# Replacements in a nanobody against a Micromonosporaceae response regulator

The target is a response regulator from Micromonosporaceae, or possibly one domain of it: MALIMVVDDDVDVRDLIELTLRTDGHDVLSANDAPEALTAMRENQPDLLVTDQMMPGMTGLELIRAMREDHTIAEIPVILLTGADKHRDLFSVDRWLEKPFSPARLRSHVQALLNRSASHRS

The starting binder is a nanobody of 118 residues: QVQLVESGGGLVQAGGSLRLSCAASGSVKSIRLMGWYRQAPGKQRDFLAVIFKRERTFYADSVKGRFTISRDNAKNTAYLQMNSLKVEDTAVYYCAAYTRSGGTQFYWGQGTQVTVSS

Backbone model:
Amino acid sequence: MALIMVVDDDVDVRDLIELTLRTDGHDVLSANDAPEALTAMRENQPDLLVTDQMMPGMTGLELIRAMREDHTIAEIPVILLTGADKHRDLFSVDRWLEKPFSPARLRSHVQALLNRSASHRS
Amino acid sequence: QVQLVESGGGLVQAGGSLRLSCAASGSVKSIRLMGWYRQAPGKQRDFLAVIFKRERTFYADSVKGRFTISRDNAKNTAYLQMNSLKVEDTAVYYCAAYTRSGGTQFYWGQGTQVTVSS
């Protein structure tokens, strides 16, 4: 079980991600944009971030950059949701997932990152 | 508060078809999506399909092309048409509903058994 931050301006995608993660027994924080997400992460210290790349205002990559500059949340692992594979080379992203994505693939990426974090901390 | 009742499960021969139904009652106006999951003995509950109020759909790769989710918004009912059934599809099938009314909540039905025999 983990606390997971989910950010996507597409309400249907956000609801699907939240349902997927809560079904696996995780707690979920959700936001519809990056400023709201930063506030929530600073207050709640989630274990993982799932963010869309293409959002109005601040993009997913810009959100990640802002996170990395705040030492209290800088090390939170990130899954980036993207419309194409061109983001595979991004250094600040732990995993990425091409949209349209399957919930099963999201679940697999989440589990892999949470297992890595648990192994690292122990 | 939302209640979900599954129906349509049973015994079927491999290669056959079944159609599951999930009727929602209670605070149904708040339902944003409905979905189907399954759980085989000793395994995790697996995602199969979801459908949104606007009929956008998402499927697990393992059932894409064989299963079709649909909904009747007037009846607040979701359906799962399952074709080309295999023995490995044997499981308890659960309906789920996701709401956003005063907070986020999701609800499960009690499940309906599907058994596929060779």
């Amino acid at each position: 079980m983990a606390l997971i931050m989910v950010v996507d301006d597409d309400v249907d995608v956000r609801d699907l991600i939240e349902l997927t993660l809560r079904t696996d027994g995780h707690d979920v924080l959700s936001a519809n944009d990056a400023p709201e997400a930063l506030t929530a992460m600073r207050e709640n210290q989630p274990d993982l971030l799932v963010t869309d790349q293409m959002m109005p205002g601040m993009t997913g990559l810009e959100l990640i950059r802002a996170m990395r500059e705040d030492h209290t949340i800088a090390e939170i692992p990130v899954i980036l949701l993207t419309g194409a594979d061109k983001h595979r080379d991004l250094f600040s992203v732990d995993r990425w997932l091409e949209k349209p994505f399957s919930p099963a693939r999201l679940r697999s990426h989440v589990q892999a990152l949470l297992n890595r974090s648990a192994s690292h901390r122990s | 508060q939302v209640q979900l009742v599954e129906s349509g499960g049973g015994l079927v021969q491999a290669g056959g078809s079944l159609r599951l139904s999930c009727a929602a009652s209670g605070s149904v106006k708040s339902i944003r999506l409905m979905g189907w999951y399954r759980q085989a003995p000793g395994k995790q509950r697996d995602f199969l399909a979801v459908i949104f109020k606007r009929e956008r759909t998402f499927y697990a790769d393992s059932v894409k092309g064989r299963f079709t989710i649909s909904r009747d918004n007037a009846k607040n009912t979701a359906y799962l048409q399952m074709n080309s059934l295999k023995v490995e599809d044997t499981a308890v099938y659960y309906c789920a509903a996701y709401t956003r009314s005063g907070g986020t909540q999701f609800y499960w039905g009690q499940g309906t058994q599907v058994t596929v025999s060779s």

Numbering runs sequentially along each chain and follows no antibody scheme. The site centres on a target helix with an acidic stretch (Asp12, Asp15, Glu18 and the adjoining loop residue Asp10) beside a hydrophobic patch (Val13, Leu16 and Leu19), followed by Arg22 and Thr23. The binder's CDR loops lie against this helix, while its framework also reaches target Pro103, Arg105 and Arg107. All structures and binding effects here come from computation, not from experiment. Each trial makes one replacement in the parent sequence, meaning the best design so far.

Trial 1. Arg56→Thr shortens a CDR2 residue that forms salt bridges with target Asp10 and Asp12. Predicted engagement of the target wanes, and the parent sequence stands. The variant cannot be placed reliably on the target, so lost charge pairing is a plausible cause but only an inference.

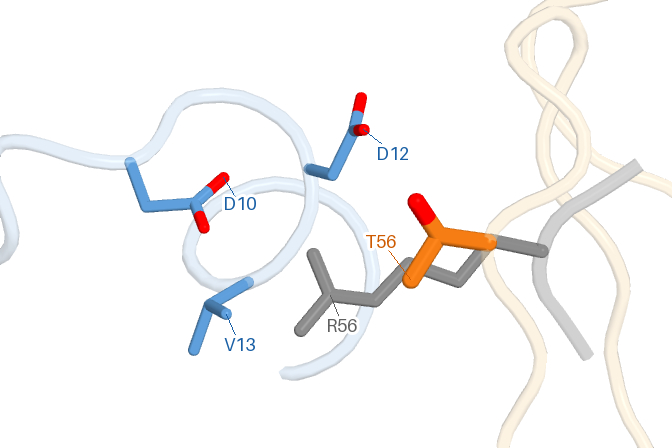
Arg56→Thr is shown near target Asp10, Asp12 and Val13, with the old side chain gray, the new one orange and target residues blue. Here and below, any dashes link polar atoms that lie close in one sampled model; some don't hold up in repeat predictions, and the text doesn't count them.

Trial 2. Arg32→Tyr changes a CDR1 residue that lies against target Asp15 and pairs with its charge. With this replacement the binder is expected to bind less strongly, so Arg32 stays. No trustworthy geometry emerges, but a neutral phenol is presumably a poor substitute for a cation beside this carboxylate.

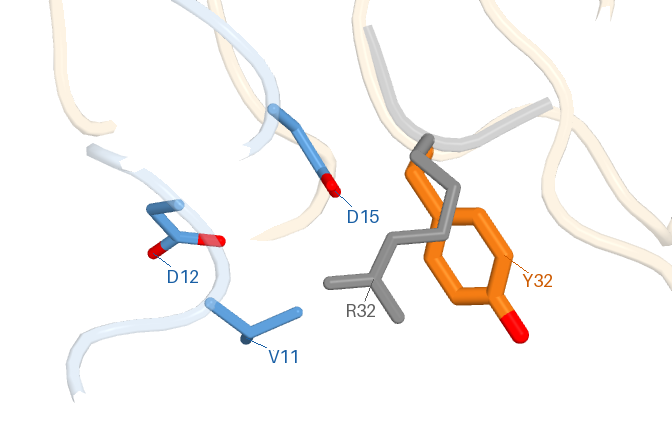
Arg32→Tyr is shown with target Val11, Asp12 and Asp15.

Trial 3. Phe106→Leu removes a CDR3 ring that rests on target Leu19 and Arg22. Placed in the parent sequence, it shifts predicted binding favorably and is carried forward. The leucine keeps the Leu19 contact, though not the one with Arg22 in this model. A smaller aliphatic group may fit the helix more easily, but the contacts alone do not explain the gain.

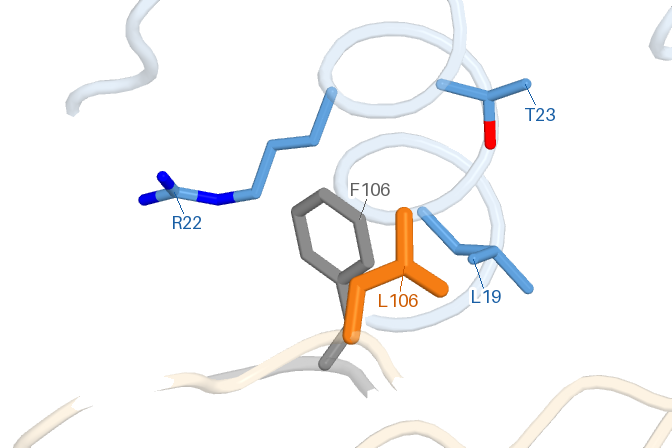
Phe106→Leu appears beside target Leu19, Arg22 and Thr23.

Trial 4. Arg56→Trp puts an indole where the arginine bridges to target Asp10 and Asp12 and leans on the latter. Modelled engagement falls sharply, and the replacement is dropped. The complex is too uncertain to read, but bulk seems unable to stand in for positive charge, and it may add crowding.

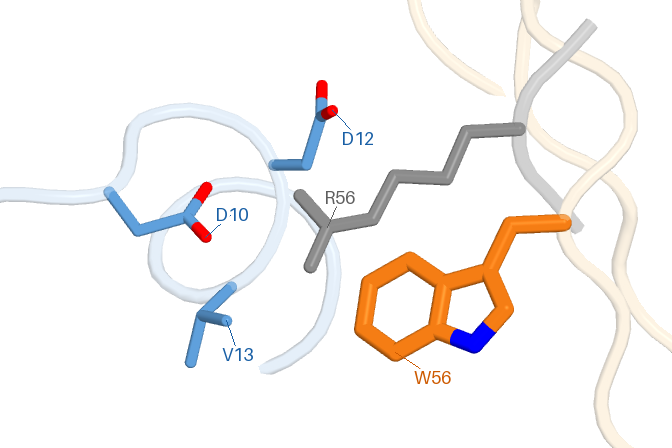
Arg56→Trp is drawn with target Asp10, Asp12 and Val13.

Trial 5. Arg32→Phe exchanges the CDR1 salt-bridge partner of target Asp15 for a nonpolar ring. So edited, the binder is predicted to bind far less strongly, and Arg32 is retained. Again there is no dependable pose. Both aromatics tried here do worse than arginine, which suggests that this acidic surface needs a countercharge.

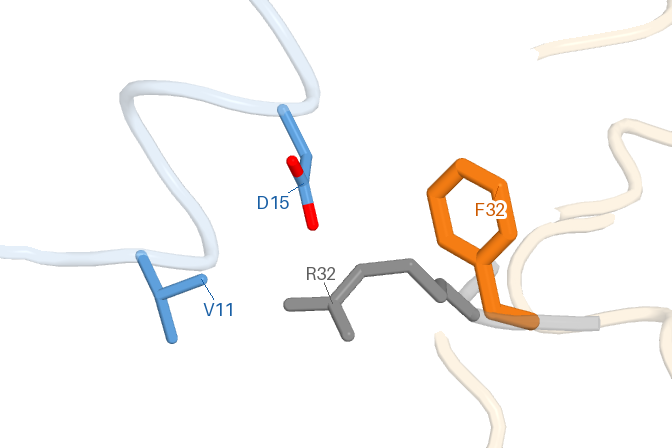
Arg32→Phe is shown near target Val11 and Asp15.

Trial 6. Phe52→Ala cuts away a CDR2 ring that sits against target Asp12. Computed binding shifts favorably, and Ala52 joins the parent sequence. The alanine only grazes Asp12, but binder Leu33 and Phe47 now reach target Leu16, and binder Phe58 meets Asp12. Removing a bulky group from beside a carboxylate probably lets the neighbouring side chains settle onto the helix.

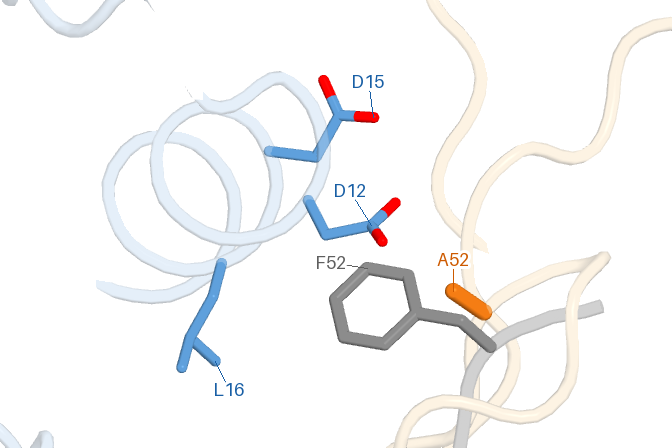
Phe52→Ala appears with target Asp12, Asp15 and Leu16.

Trial 7. Thr104→Val swaps a hydroxyl for a methyl at a CDR3 position with no persistent target contact. Predicted engagement weakens, so the threonine stays. The valine does touch target Arg22, but binder Gln105 loses its hydrogen bond to that arginine, binder Leu106 loses its current contact with it, and binder Leu33 leaves target Leu16. The new contact seems to come at the expense of more useful ones.

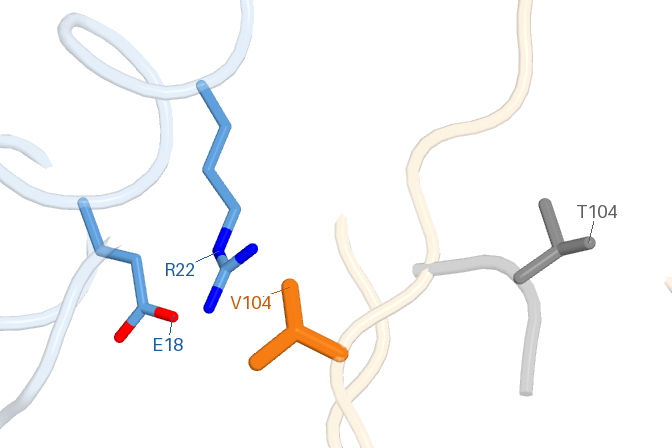
Thr104→Val is shown near target Glu18 and Arg22, with the old binder superimposed on the new pose.

Trial 8. Arg56→Thr, now alongside Ala52 and Leu106, again removes the arginine that pairs with target Asp10 and Asp12. This binder is expected to bind less strongly and is set aside. Thr56 touches and hydrogen-bonds to Asp12, while binder Arg54 picks up a salt bridge to Asp10. That apparently falls short of compensating, particularly as packing against target Leu16 and Arg22 is also reduced.

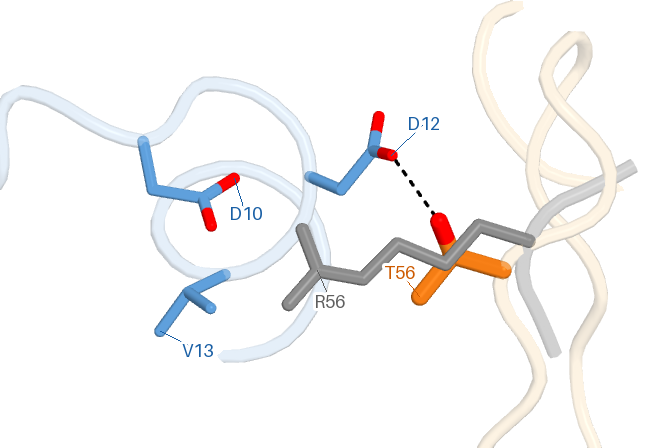
Arg56→Thr is drawn beside target Asp10, Asp12 and Val13.

Trial 9. Tyr98→Leu replaces a CDR3 ring that spans target Asp15, Glu18 and Leu19 and hydrogen-bonds to Glu18. The replacement moves predicted binding in the favorable direction and is kept. Leu98 holds on to Asp15 and Leu19, binder Thr104 takes over the hydrogen bonding to Glu18, and binder Tyr37 reaches target Thr23. The smaller side chain may permit a better overall fit, even though binder Leu33 lets go of target Leu16 and binder Gln105 of target Arg22.

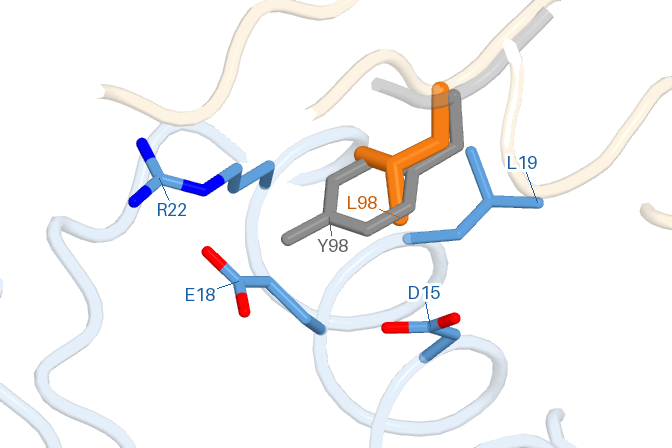
Tyr98→Leu is shown with target Asp15, Glu18, Leu19 and Arg22.

Trial 10. Arg56→Thr is made with Leu98 in place, where the arginine still bridges to target Asp10 and Asp12. Computed engagement wanes, and Arg56 remains. The threonine contacts and hydrogen-bonds to Asp12, and the other contacts are undisturbed. This is the cleanest indication that a neutral hydrogen bond cannot replace the salt bridges here.

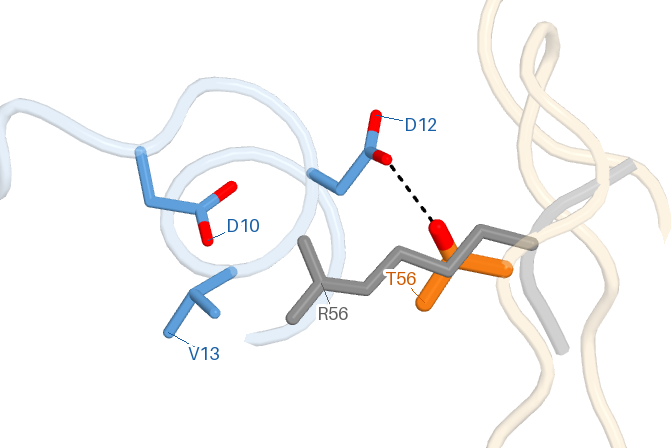
Arg56→Thr appears near target Asp10, Asp12 and Val13.

Trial 11. Thr104→Val now alters a threonine that hydrogen-bonds to target Glu18 and lies against both Glu18 and Arg22. The variant is predicted to bind about as strongly, and the parent sequence is unchanged. Valine gives up the hydrogen bond but preserves the packing, so that bond seems to be worth little. In contrast to trial 7, no neighbouring contacts are lost, which may account for the different outcome.

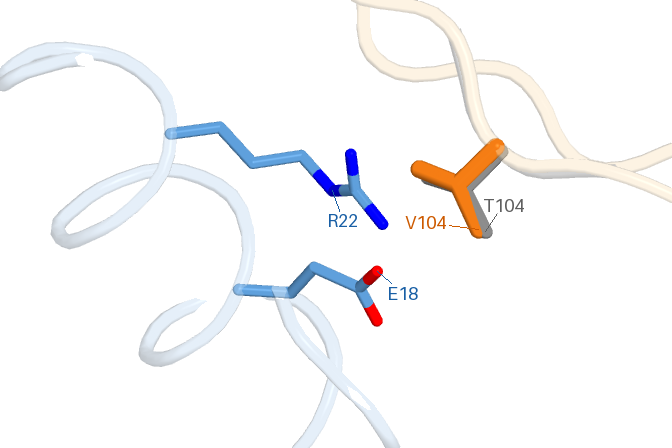
Thr104→Val is drawn with target Glu18 and Arg22.

Trial 12. Arg54→Ser shortens a CDR2 arginine that has no lasting hold on the target. It leaves modelled binding roughly where it was and is not adopted. The serine gains a hydrogen bond to target Asp12, but such a bond may do little more than replace one with water.

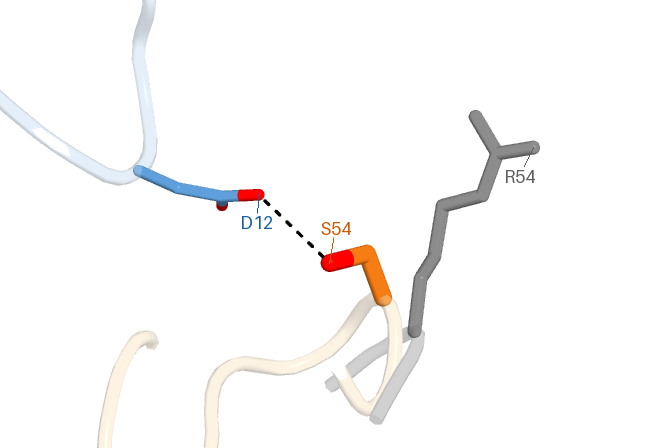
Arg54→Ser is shown beside target Asp12.

Trial 13. Phe58→Lys puts a flexible cation in place of a CDR2 ring that covers target Asp12, Val13 and Leu16. Predicted engagement drops steeply, so Phe58 stays. The lysine still touches Leu16 and hydrogen-bonds to the backbone of target Phe101, but it leaves Asp12 and Val13, and binder Phe47 comes off Leu16. Despite the acids nearby, this position appears to need hydrophobic surface.

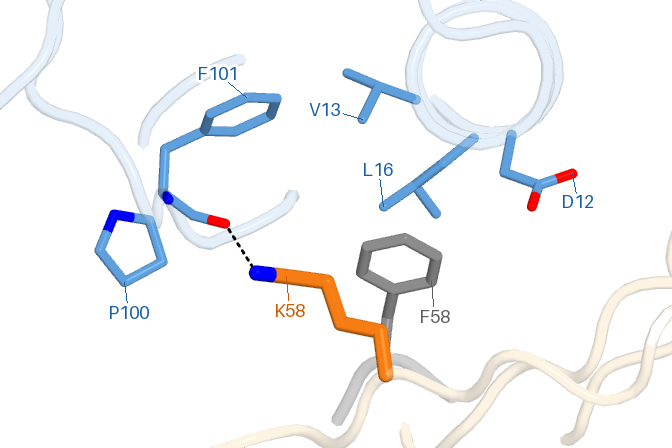
Phe58→Lys appears with target Asp12, Val13, Leu16, Pro100 and Phe101.

Trial 14. Glu55→Gln neutralizes a CDR2 residue that makes no consistent contact with the target. The edited binder is expected to bind about as strongly, and Glu55 is retained. The glutamine finds no steady partner either, so the position is probably too far from the target's acids for its charge to matter.

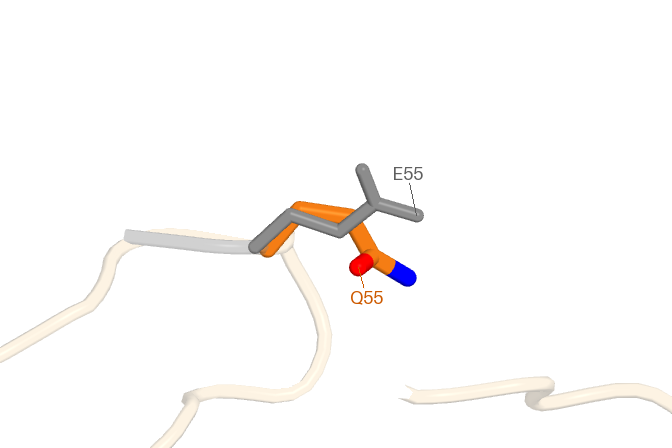
Glu55→Gln is shown with no target residue near enough to draw.

Trial 15. Leu33→Asn places an amide of similar size where the CDR1 leucine rests on target Asp15 and Leu19. Computed binding shifts unfavorably by a large margin, and the replacement is discarded. The asparagine only brushes the helix, binder Phe47 and Leu106 lose target Leu16 and Leu19 respectively, and binder Arg56 loses its salt bridge to target Asp12. Binder Val50 and Arg54 make new contacts, but a polar group at this hydrophobic patch seems to unsettle much of the interface.

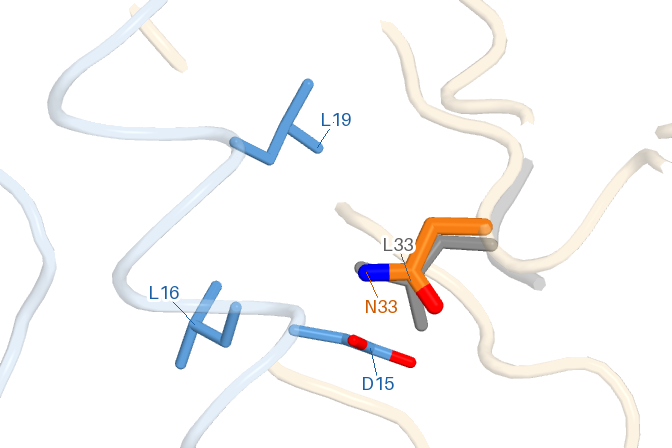
Leu33→Asn is drawn near target Asp15, Leu16 and Leu19.

Trial 16. Leu106→Ile moves the branch point of a side chain lying on target Leu19 and Arg22. Predicted engagement is essentially unchanged, and Leu106 stays. Isoleucine touches the same residues, suggesting that either aliphatic shape serves. Elsewhere binder Leu98 reaches target Glu18, while binder Arg100 comes close to the like charge of target Arg14.

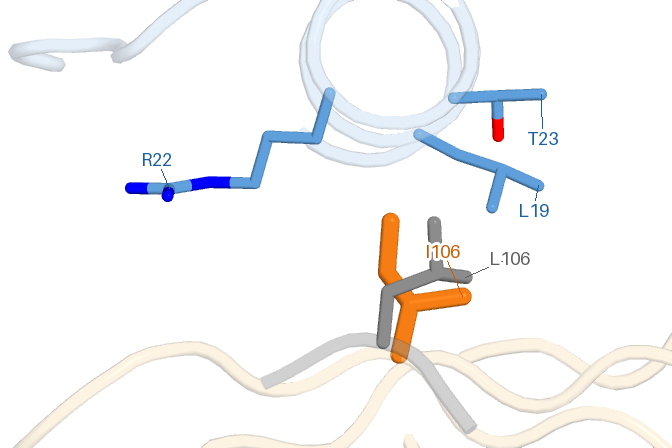
Leu106→Ile is shown with target Leu19, Arg22 and Thr23.

Trial 17. Thr104→Asp introduces a negative charge where the threonine hydrogen-bonds to target Glu18 and touches Arg22. The variant is modelled to bind about as strongly and is not carried forward. The aspartate makes no stable contact, binder Arg100 loses its salt bridges to target Asp15 and Glu18, and binder Leu106 leaves target Leu19. In exchange, binder Arg32 and Leu98 engage Glu18 and binder Gln105 hydrogen-bonds to Arg22, so losses and gains may cancel.

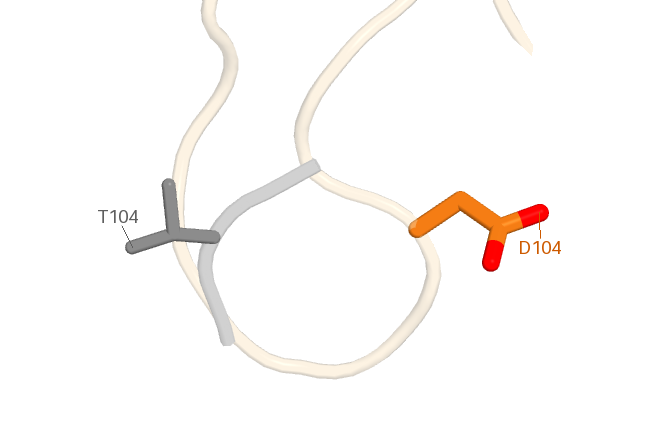
Thr104→Asp is shown with the old binder overlaid on the new pose and no target residue close enough to draw.

Trial 18. Arg100→Lys changes the CDR3 cation that pairs with target Asp15 and Glu18. Predicted binding stays about where it was, and the parent sequence keeps its arginine. Lysine forms the same salt bridges, so the particular shape of the guanidinium group appears unnecessary.

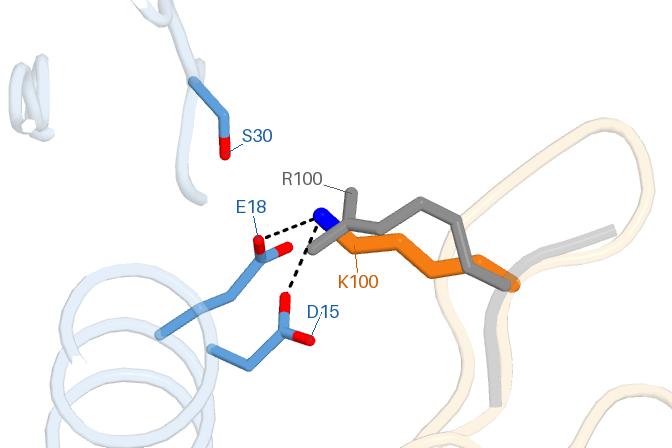
Arg100→Lys appears beside target Asp15, Glu18 and Ser30.

Trial 19. Ala52→His installs a polar ring where the alanine scarcely reaches target Asp12. Computed engagement weakens, so Ala52 remains. The histidine lies on Asp12 and hydrogen-bonds to its backbone, and binder Val50 gains target Leu16, but binder Phe58 loses Asp12 and binder Leu98 loses target Leu19. As with phenylalanine, a ring here probably hinders the packing of other residues.

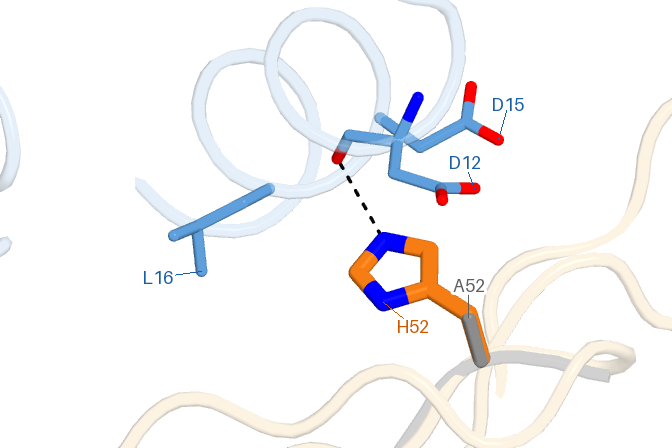
Ala52→His is drawn with target Asp12, Asp15 and Leu16.

The best design overall carries Phe52→Ala, Tyr98→Leu and Phe106→Leu. Its interface is modelled with confidence, and its predicted binding is far better than that of the starting nanobody.

Its sequence is: QVQLVESGGGLVQAGGSLRLSCAASGSVKSIRLMGWYRQAPGKQRDFLAVIAKRERTFYADSVKGRFTISRDNAKNTAYLQMNSLKVEDTAVYYCAALTRSGGTQLYWGQGTQVTVSS

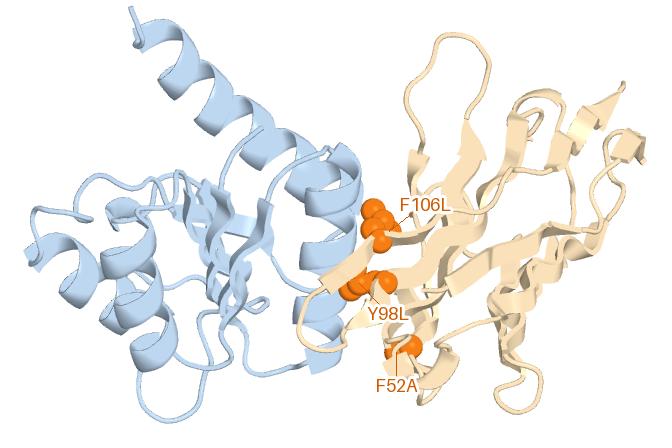
The whole final complex is shown with the target pale blue, the binder pale orange and the side chains that differ from the start as orange spheres.

The predictions favor a binder that covers the target's hydrophobic patch with nonpolar side chains and meets the adjacent acids with positive charge. Binder Leu33 on target Leu19 and binder Phe58 on target Val13 and Leu16 appear central to that cover. The charge pairing that seems to matter most comes from binder Arg32, facing target Asp15, and binder Arg56, facing target Asp10 and Asp12. The framework adds contacts through Tyr37, Gln44, Phe47, Asp61 and Trp108, although no trial tests their worth.

Around this core, the models prefer modest side chains to rings: alanine at binder position 52, leucine at 98, and leucine or isoleucine at 106. Position 100 accepts arginine or lysine, and positions 54 and 55 tolerate the replacements tried, as does 104 once Leu98 is present. The predictions argue against neutral residues at 32 or 56, polar or charged ones at 33 or 58, and bulk at 52. They also give little reason to pursue an extra hydrogen bond if it costs packing elsewhere along the helix.